# Sequence Changes in an Antibody Fv Against a Sensory Transduction Regulator

The target is a sensory transduction regulator from Bacteroidaceae.

Target sequence: MNKAVPFWKKMFFKNNVNKIRQTIISYLKEEGIETELTDGVIIVIFDELHYGIHFDLENDYPKCNIVFGLKSEDYETLELYQKTFIADKVNTDGEHLSVVRAYKDSIEVDTSFFFNDKDMLLSLFYDYFCDIKNTVDEMYACLATKVEENEEMKKRRPIGFTANITTKKVEEENNMAACKE

Starting antibody Fv, heavy chain (HC) and light chain (LC), each numbered sequentially: VH: DVQLQESGPSLVKPSQTLSLTCSVTGDSIDNHVWSWIRKFPGNRLEYMGYVFNHPLIYYNPSLKSRISITRDTSKNQYYLDLNSVTTEDTATYYCANAGKGYWGQGTLVTVSA VL: DIVLTQSPATLSVTPGNSVSLSCRASQSVDNEVHWYQQKSHESPRLLIKYASELHSGIPSRFRGRGRGTRFRLSINSVETEDFGMYFCQQTVEQPLTFGGGTKLEIK

Modelled complex:
Amino acid sequence: MNKAVPFWKKMFFKNNVNKIRQTIISYLKEEGIETELTDGVIIVIFDELHYGIHFDLENDYPKCNIVFGLKSEDYETLELYQKTFIADKVNTDGEHLSVVRAYKDSIEVDTSFFFNDKDMLLSLFYDYFCDIKNTVDEMYACLATKVEENEEMKKRRPIGFTANITTKKVEEENNMAACKE
Amino acid sequence: DVQLQESGPSLVKPSQTLSLTCSVTGDSIDNHVWSWIRKFPGNRLEYMGYVFNHPLIYYNPSLKSRISITRDTSKNQYYLDLNSVTTEDTATYYCANAGKGYWGQGTLVTVSA
Amino acid sequence: DIVLTQSPATLSVTPGNSVSLSCRASQSVDNEVHWYQQKSHESPRLLIKYASELHSGIPSRFRGRGRGTRFRLSINSVETEDFGMYFCQQTVEQPLTFGGGTKLEIK
């Protein structure tokens, strides 16, 4: 069934944005997941990683946005072509609703969905959060491979020397943690 | 015990860029949303914007073409750049997470020739 | 932008008396109002969050109430350390906005 949100309900969501935020916060609290609300952003702490949630109420339907960004130290040793390789590989190797974006100064992961009531919000939120969590895990696995390659390259570059230096191997991180708790 | 400290020049010439640093101790900047707030002569407060993880950044529309807020998690610092300043940008600048009660000391920046 | 109007602009009081400060929003902000105190040469100090929640370490003589468009900060038995500026802030909608302030001064 395809239902448009009535005009009065769209106005009601605008005037009740805190109610929408509290719906997500309460859901996560019941799942034992830590959150913080500041300045209209819900920070979700899961597996020691920080995700941001915010709502866009200016559309015909309310939109939930879920985002993740790498810390500076995770990517600052990477060249842009390595960042674009990571994004391309993760975006193409699986079926994701989330998108990895490479920039000169960042690597980011984001997803979003429209909703028209509380039940739809909660049902879709579960699926989209699991999706971004899994996408972030795949991105970190790819990142670890590129960091290992860079360390091996540094050890191979003696000028005027004949030695070849075997670099340490970066251990592949374990498989993705299940989002279905 | 979280502490915030602003640093940067106290005098900036019109048309230049105002650049400030906020150094955070006692917590990781990854854990919170961080903002810049300024207080004009006459006690008017203005929320300038916030930063969290990129791309979660907000800029007040009144400043959007001139403002940039960035962070460096390895230094536990975040930054304000305000371009093309005029004398109307003279204010005390605070780094903050005001809703958590975290405020820097504030730094007065005067814009004059 | 949501406009917050604080009244009165200045409030003179003798220590030991009680006062109430008003903050009115141009549209509903639910309970999303914070109150700050700022004394001369100091940074703002968070007093009340979400209209009525006393921030940690704030004396119980401070009390906030309100919902929708009308909010009040009450100080029961004002002490000499309470004189200074008081600001309300709405947090429901960007840009976040502050009231123009109320100066609490000794009578």
């Amino acid at each position: 069934m395809n239902k448009a949100v009535p005009f009065w309900k769209k106005m009601f969501f605008k005037n009740n944005v805190n109610k929408i935020r509290q719906t997500i916060i309460s859901y996560l609290k019941e799942e034992g997941i830590e959150t913080e609300l500041t300045d209209g952003v819900i920070i979700v702490i899961f597996d020691e990683l920080h995700y941001g949630i915010h709502f866009d109420l200016e559309n015909d339907y309310p939109k939930c946005n879920i985002v993740f960004g790498l810390k500076s130290e995770d990517y600052e040793t990477l060249e842009l072509y390595q960042k674009t390789f990571i994004a391309d590989k993760v975006n193409t190797d699986g079926e994701h609703l989330s998108v990895v974006r490479a920039y000169k100064d960042s690597i980011e992961v984001d997803t979003s969905f429209f909703f028209n009531d509380k039940d739809m919000l909660l049902s879709l939120f579960y699926d989209y959060f699991c999706d971004i969590k899994n996408t972030v895990d795949e991105m970190y696995a790819c990142l670890a491979t590129k960091v290992e390659e860079n360390e091996e390259m540094k050890k191979r570059r003696p000028i005027g020397f004949t030695a070849n230096i075997t670099t340490k191997k970066v251990e592949e991180e374990n498989n993705m943690a299940a989002c279905k708790e | 015990d979280v502490q915030l400290q602003e640093s940067g020049p106290s005098l900036v010439k019109p048309s230049q860029t105002l650049s400030l640093t906020c150094s955070v101790t006692g917590d990781s900047i990854d854990n919170h949303v961080w903002s810049w707030i300024r207080k004009f002569p006459g006690n008017r407060l203005e929320y300038m914007g916030y930063v969290f993880n990129h791309p979660l950044i907000y800029y007040n529309p009144s400043l959007k073409s001139r403002i940039s807020i960035t962070r460096d998690t390895s230094k536990n610092q975040y930054y304000l750049d305000l371009n093309s300043v005029t004398t109307e940008d003279t204010a005390t600048y605070y780094c903050a997470n005001a809703g958590k009660g975290y405020w820097g000391q504030g730094t007065l920046v005067t814009v004059s020739a | 932008d949501i406009v917050l109007t604080q009244s009165p602009a200045t409030l003179s009081v003798t220590p030991g008396n009680s006062v109430s400060l008003s903050c009115r929003a141009s549209q509903s902000v639910d309970n999303e109002v914070h109150w700050y105190q700022q004394k001369s040469h100091e940074s703002p100090r968070l007093l009340i969050k979400y209209a009525s929640e006393l921030h940690s370490g704030i004396p119980s003589r401070f009390r906030g109430r309100g919902r929708g468009t009308r909010f009040r900060l009450s100080i029961n038995s004002v002490e000499t350390e309470d004189f200074g500026m008081y600001f309300c802030q709405q947090t429901v909608e960007q840009p976040l906005t502050f009231g123009g302030g109320t100066k609490l001064e000794i009578k």

Both the structures and the outcomes below are computed from modelled complexes; none has been measured.

## 1. HC Asn31Asp

The change HC Asn31Asp, in CDR-H1, is predicted to be neutral, so the starting design remains the best design so far. Asn31 hydrogen-bonds to the target's His50. Asp31 still rests against His50 and adds a salt bridge with the target's Lys71. Elsewhere, HC His32 loses its hydrogen bond to the target's Glu36. The new charge pair may simply offset what is lost around it.

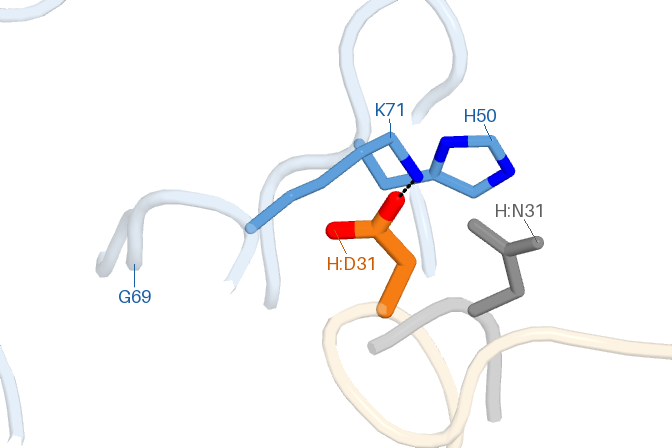
HC Asn31Asp, with the old side chain in gray, the new one in orange and the target's His50, Gly69 and Lys71 in blue. Each close-up shows one of several predicted models, with close polar atoms joined by dashes; the text follows the consensus of the predictions, so the two can differ.

## 2. HC Asn97Arg, HC Lys100Arg and LC Glu32Tyr

This step combines HC Asn97Arg and HC Lys100Arg, both in CDR-H3, with LC Glu32Tyr in CDR-L1. Together they are predicted to be neutral, and none is kept. HC residue 97 stays at the margin of the target's Glu36 before and after. Arg100 keeps the contact of Lys100 with Glu36 and now forms a salt bridge there. LC Glu32 gives up its salt bridge with the target's Arg21, while Tyr32 hydrogen-bonds to Asn18 and Gln22 and touches Leu37. Polar contacts and one nonpolar contact plausibly make up for the lost charge pair.

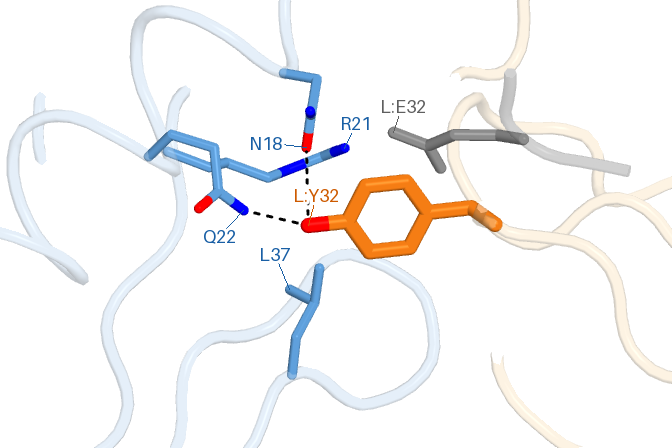
LC Glu32Tyr beside the target's Asn18, Arg21, Gln22 and Leu37.

## 3. LC Asp30Thr

LC Asp30Thr, in CDR-L1, is another change predicted to be neutral; the best design so far is unchanged. Asp30 only grazes the target's Asn18, and Thr30 does the same. With so little contact on either side of the change, the loss of a negative charge probably matters little here.

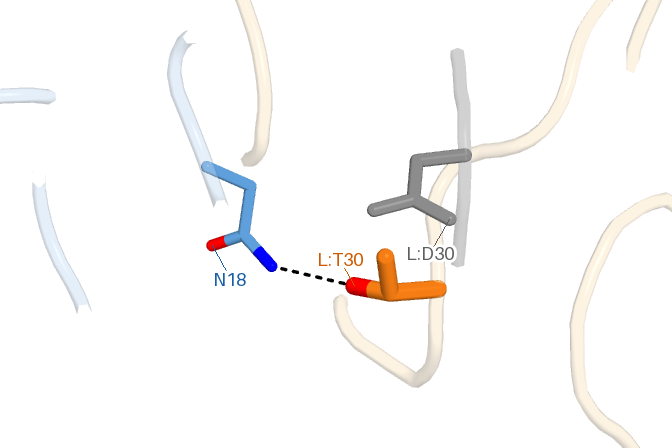
LC Asp30Thr beside the target's Asn18.

## 4. HC Tyr50Phe, HC Phe52Leu and HC Leu56Pro

Three CDR-H2 changes, HC Tyr50Phe, HC Phe52Leu and HC Leu56Pro, come together, and the combination is predicted to be neutral. It is not carried forward. Phe50 keeps Tyr50's contact with the target's Val41. Leu52 has only light contact with Val41, Ile43, Gly52 and Val67, where Phe52 sits firmly against Ile43, Tyr51 and Gly52. Pro56 retains His54 and Val67 but leaves Gly52. All three new side chains are nonpolar, which may be why this largely nonpolar surface tolerates them.

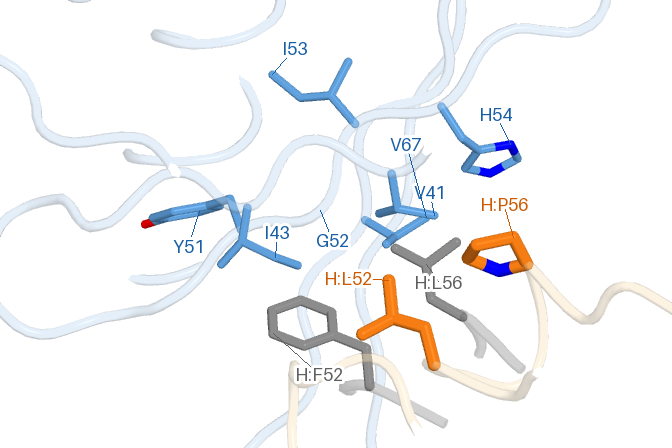
HC Phe52Leu and HC Leu56Pro beside the target's Val41, Ile43, Tyr51, Gly52, Ile53, His54 and Val67.

## 5. HC His32Leu

HC His32Leu, in CDR-H1, gives a predicted binder on a par with the best design so far, which stays in place. His32 hydrogen-bonds to the target's Glu36; Leu32 cannot, and makes only slight contact with the target's His50. The modelled placement shifts, and neighboring HC Asn31 exchanges its hydrogen bond to His50 for one to the backbone of Gly69. Such new contacts may compensate for the lost polar one.

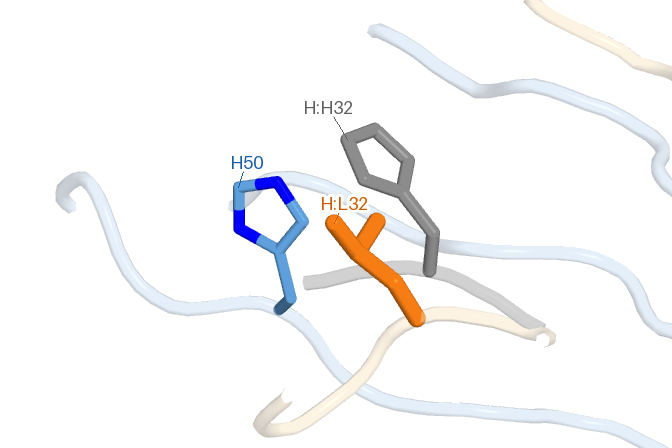
HC His32Leu beside the target's His50, with the old binder laid onto the new pose.

## 6. HC Tyr50Trp

At the CDR-H2 position already seen in step 4, HC Tyr50Trp is predicted to be neutral and is not adopted. Tyr50 lies against the target's Val41. The larger Trp50 keeps that contact and reaches the target's His54 as well. At the same time HC Val33 loses contact with Thr38 and Ile43, so the extra aromatic surface may bring no net gain.

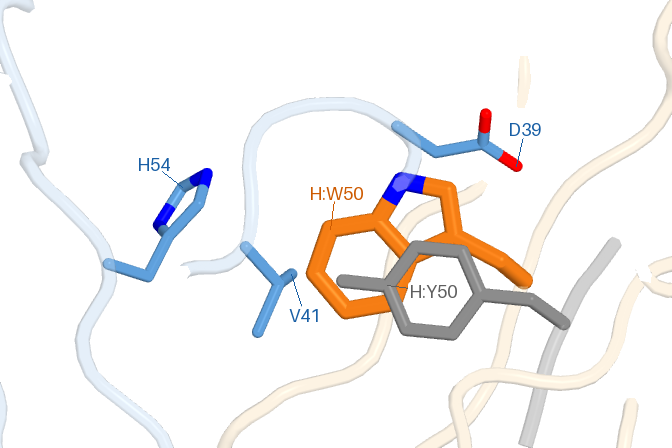
HC Tyr50Trp beside the target's Asp39, Val41 and His54.

## 7. HC Ser35Thr

HC Ser35Thr, at the end of CDR-H1, is predicted to be neutral, leaving the best design so far as it is. Both Ser35 and Thr35 come only marginally close to the target's Asp39. Threonine adds one methyl group and keeps the hydroxyl, a change probably too small to register.

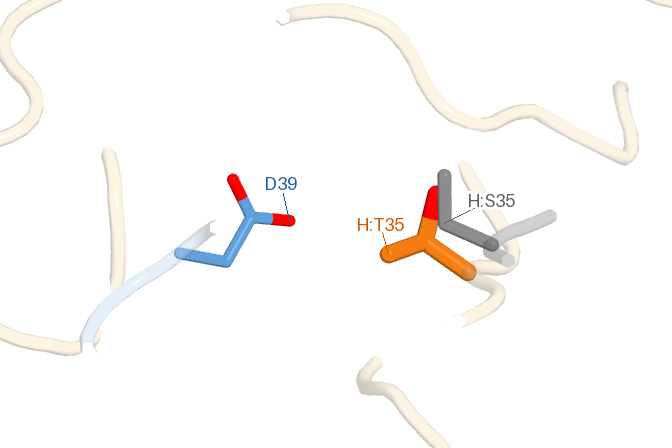
HC Ser35Thr beside the target's Asp39.

## 8. HC Phe52Gly, HC Leu56Lys and LC Asp30Asn

Here HC Phe52Gly and HC Leu56Lys, in CDR-H2, are joined by LC Asp30Asn in CDR-L1. The result is a poorer predicted binder, and all three changes are dropped. Phe52 and Leu56 normally cover the target's Ile43, Tyr51, Gly52, His54 and Val67; neither Gly52 nor Lys56 of the heavy chain holds a lasting contact. LC Asn30 gains a hydrogen bond to the target's Asn16, which evidently does not rescue the design. Loss of nonpolar surface in CDR-H2 is a likely cause, though the step cannot divide the blame.

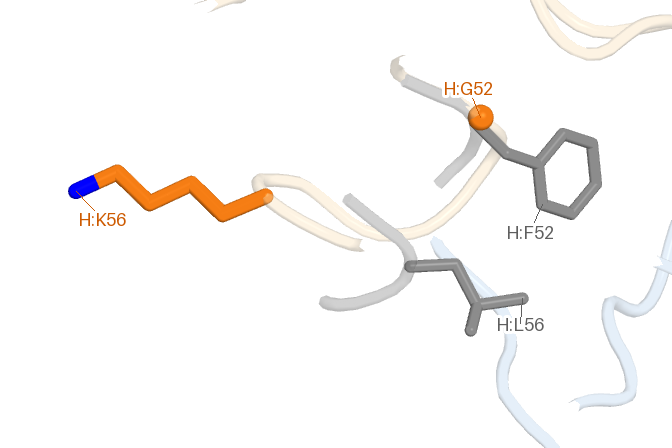
HC Phe52Gly and HC Leu56Lys, with the old binder laid onto the new pose and no target residue close enough to be drawn.

## 9. HC Ser35Lys, HC Phe52Asn and HC Leu56Ile

The changes HC Ser35Lys in CDR-H1 and HC Phe52Asn and HC Leu56Ile in CDR-H2 are, as a set, predicted to be strongly deleterious. The best design so far stands. The model no longer places the binder reliably, so the new contacts cannot be read. Leucine to isoleucine is a mild swap. The charge of Lys35 or the polar, smaller Asn52 seems a likelier source of trouble, but nothing here separates them.

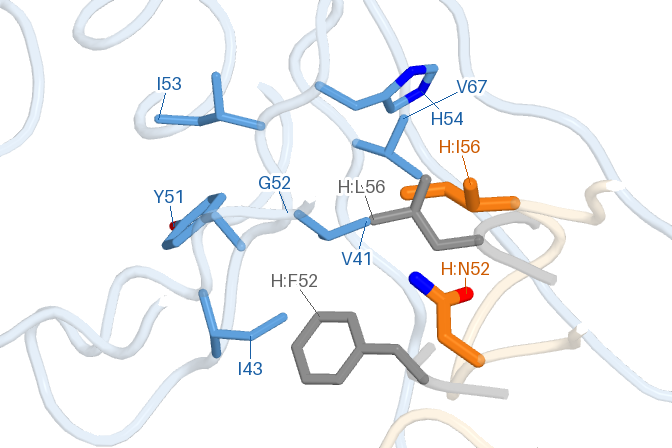
HC Phe52Asn and HC Leu56Ile beside the target's Val41, Ile43, Tyr51, Gly52, Ile53, His54 and Val67.

## 10. HC Asn97Tyr

HC Asn97Tyr, in CDR-H3, is predicted to be neutral and goes no further. Asn97 brushes the target's Glu36 and Thr38; Tyr97 remains only loosely near Glu36. The placement shifts, with HC Asn31 again trading the target's His50 for the backbone of Gly69. An aromatic ring probably adds little where it finds no firm contact.

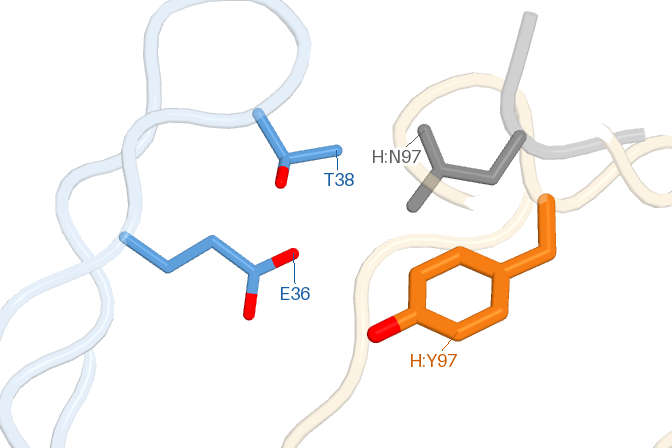
HC Asn97Tyr beside the target's Glu36 and Thr38.

## 11. HC Asn97Asp, LC Asp30Gly and LC Tyr50Gly

This step joins HC Asn97Asp in CDR-H3 to LC Asp30Gly in CDR-L1 and LC Tyr50Gly in CDR-L2. The trio is predicted to be neutral and is set aside. HC Asp97 has no lasting contact, LC Gly30 stays loosely near the target's Asn18, and LC Gly50 gives up a slight contact with Leu37. None of the original side chains is firmly engaged, so removing them probably costs little.

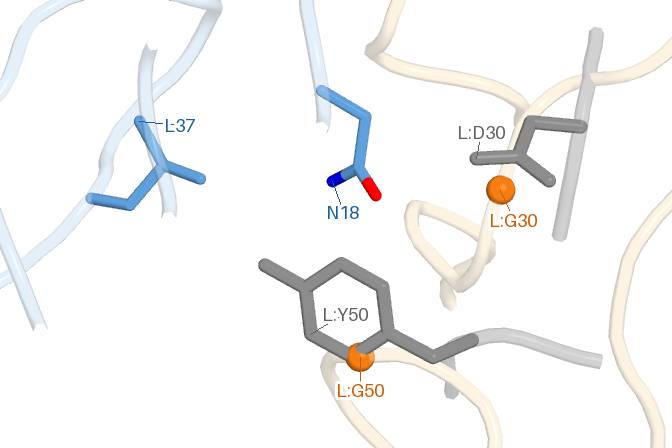
LC Asp30Gly and LC Tyr50Gly beside the target's Asn18 and Leu37.

## 12. HC Leu56Tyr

HC Leu56Tyr, in CDR-H2, proves neutral in prediction, and Leu56 is retained. Leu56 covers the target's Gly52, His54 and Val67. Tyr56 keeps the last two, leaves Gly52, and both touches and hydrogen-bonds to Asn65. Tyrosine offers nonpolar surface as well as a hydroxyl, which may explain why it is an even exchange.

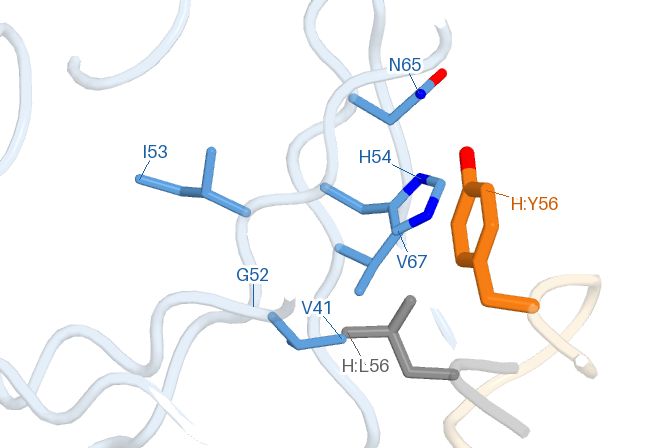
HC Leu56Tyr beside the target's Val41, Gly52, Ile53, His54, Asn65 and Val67.

## 13. HC Phe52Glu

HC Phe52Glu, a single change in CDR-H2, is predicted to be strongly deleterious, so Phe52 stays. Phe52 sits against the target's Ile43, Tyr51 and Gly52. With Glu52 the model finds no trustworthy placement, and its contacts cannot be interpreted. A negative charge in place of an aromatic ring is probably a poor match for this mostly nonpolar patch.

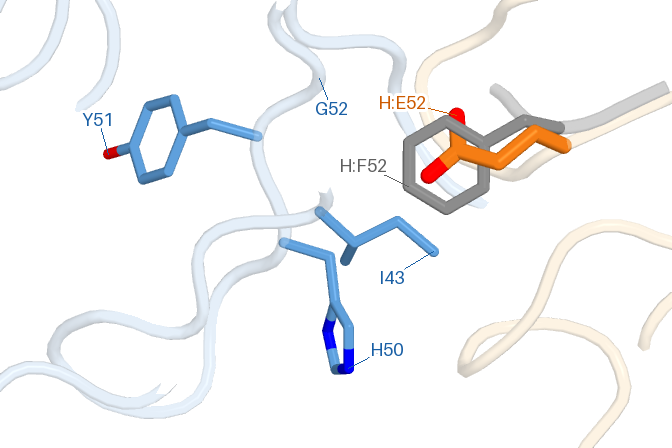
HC Phe52Glu beside the target's Ile43, His50, Tyr51 and Gly52, with the variant laid onto the earlier design's pose.

## 14. HC Asp30Leu

HC Asp30Leu, in CDR-H1, is predicted to be beneficial and becomes part of the best design so far. Asp30 forms a salt bridge with the target's Lys71. Leu30 forfeits it but spreads over Gly69, Leu70 and Lys71. The placement shifts: HC Phe52 now reaches Val41, and HC Asn53 meets Val67 and Phe68, while HC Val33 loses Thr38 and Ile43. The added nonpolar contact may outweigh the lost charge pair.

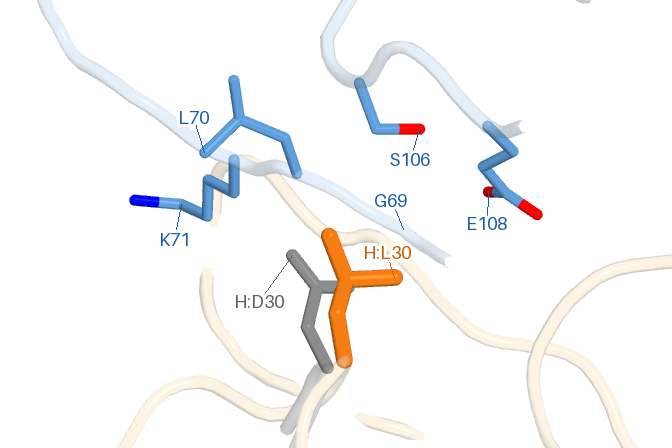
HC Asp30Leu beside the target's Gly69, Leu70, Lys71, Ser106 and Glu108, with the old binder laid onto the new pose.

## 15. HC His54Met

HC His54Met, in CDR-H2, yields a poorer predicted binder, and the design from step 14 is kept. There, His54 touches and hydrogen-bonds to the target's Arg101, while its backbone hydrogen-bonds to Glu108. Met54 keeps the backbone bond and lies against Glu108 but loses Arg101. Methionine is largely nonpolar, so it is probably a weak substitute among charged target residues.

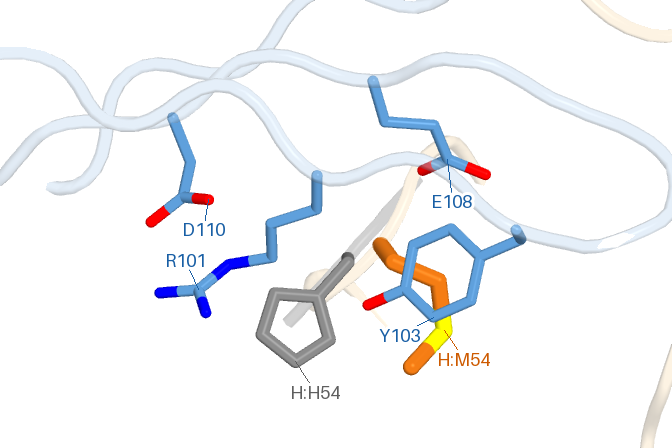
HC His54Met beside the target's Arg101, Tyr103, Glu108 and Asp110.

## 16. HC Leu30Asp, HC Pro55Leu and LC Val92Leu

HC Leu30Asp restores the original CDR-H1 residue, alongside HC Pro55Leu in CDR-H2 and LC Val92Leu in CDR-L3. The combination is predicted to be beneficial, and all three changes are carried forward. Asp30 again touches the target's Lys71 and hydrogen-bonds to both the side chain and backbone of Ser72. Pro55 meets only Asp110; Leu55 extends to Arg101, Glu108 and Val109, and its backbone hydrogen-bonds to Glu108. LC Leu92 keeps the backbone bond of Val92 to Arg21 and adds contact with Val17 and Asn18. The larger leucines may help by covering more surface, but the individual contributions are unresolved.

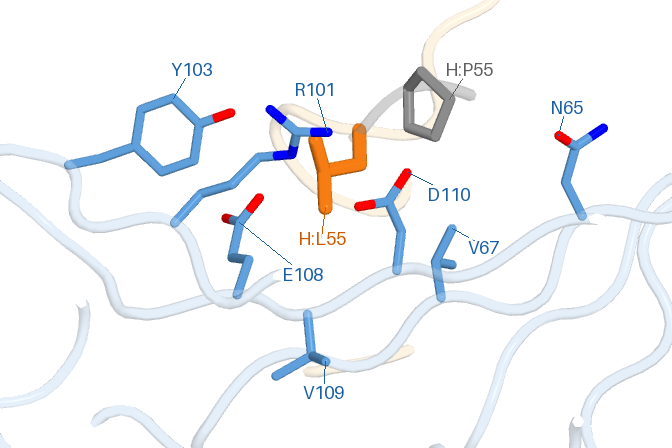
HC Pro55Leu beside the target's Asn65, Val67, Arg101, Tyr103, Glu108, Val109 and Asp110.

## 17. HC Tyr50Leu, HC Asn53Leu and LC Leu96Tyr

HC Tyr50Leu and HC Asn53Leu, in CDR-H2, accompany LC Leu96Tyr in CDR-L3. Together they make a poorer predicted binder, and the design from step 16 remains. HC Leu50 loses Tyr50's contact with the target's Val41. HC Leu53 gains Val67, Phe68 and Gly69, and LC Tyr96 gains hydrogen bonds to the backbone of Asp39 and Gly40. Yet HC Asp30 loses Lys71 and the backbone of Ser72. These losses may outweigh the gains, but no single change can be blamed.

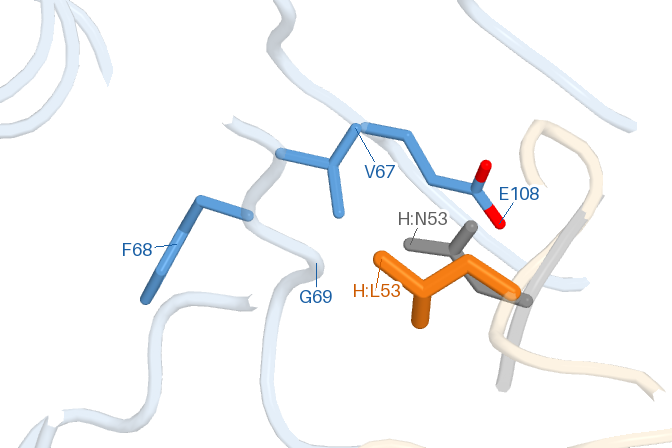
HC Asn53Leu beside the target's Val67, Phe68, Gly69 and Glu108.

## The resulting design

The best design overall is the one from step 16. It differs from the start only by HC Pro55Leu and LC Val92Leu, and is a far better predicted binder.

Final design: VH: DVQLQESGPSLVKPSQTLSLTCSVTGDSIDNHVWSWIRKFPGNRLEYMGYVFNHLLIYYNPSLKSRISITRDTSKNQYYLDLNSVTTEDTATYYCANAGKGYWGQGTLVTVSA VL: DIVLTQSPATLSVTPGNSVSLSCRASQSVDNEVHWYQQKSHESPRLLIKYASELHSGIPSRFRGRGRGTRFRLSINSVETEDFGMYFCQQTLEQPLTFGGGTKLEIK

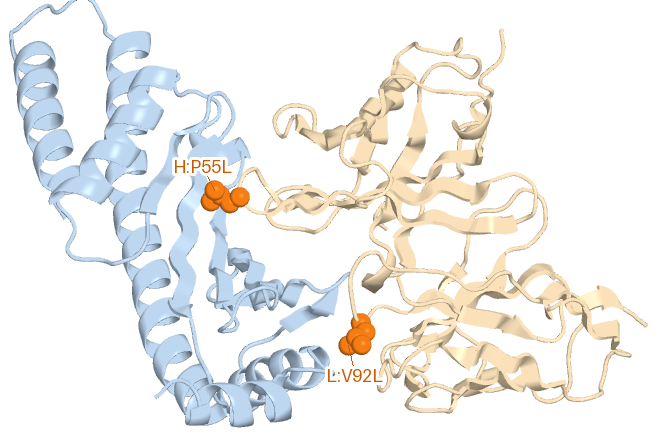
The whole final complex, with the target in pale blue, the binder in pale orange and the side chains that differ from the start as orange spheres.

## What this target wants from a binder

The predictions favor a heavy-chain-led interface centred on CDR-H2. HC position 52 calls for a sizeable nonpolar side chain against the target's Ile43 and Gly52. Phe is the safest choice, Leu is tolerated within a neutral group, and Glu is strongly disfavored on its own. Gly and Asn appear only in poorer combinations. HC position 50 accepts Tyr, Trp or, in a group, Phe; Leu remains doubtful.

HC position 54 favors His, whose polar side chain suits the charged strand around Arg101 and Glu108, over Met. Leucines at HC 55 and LC 92 accompany a predicted gain, though their separate shares are unknown. HC position 30 depends on context: Leu improves on Asp alone, yet Asp returns in the better combination.

HC 56 tolerates Tyr, while the evidence against Lys and Ile is confounded. Single changes at HC 31, 32, 35 and 97 and at LC 30 are neutral, so these positions offer some freedom, although Lys at HC 35 belongs to a strongly deleterious group. Above all, the predictions advise against placing a negative charge at HC 52 or stripping nonpolar surface from CDR-H2.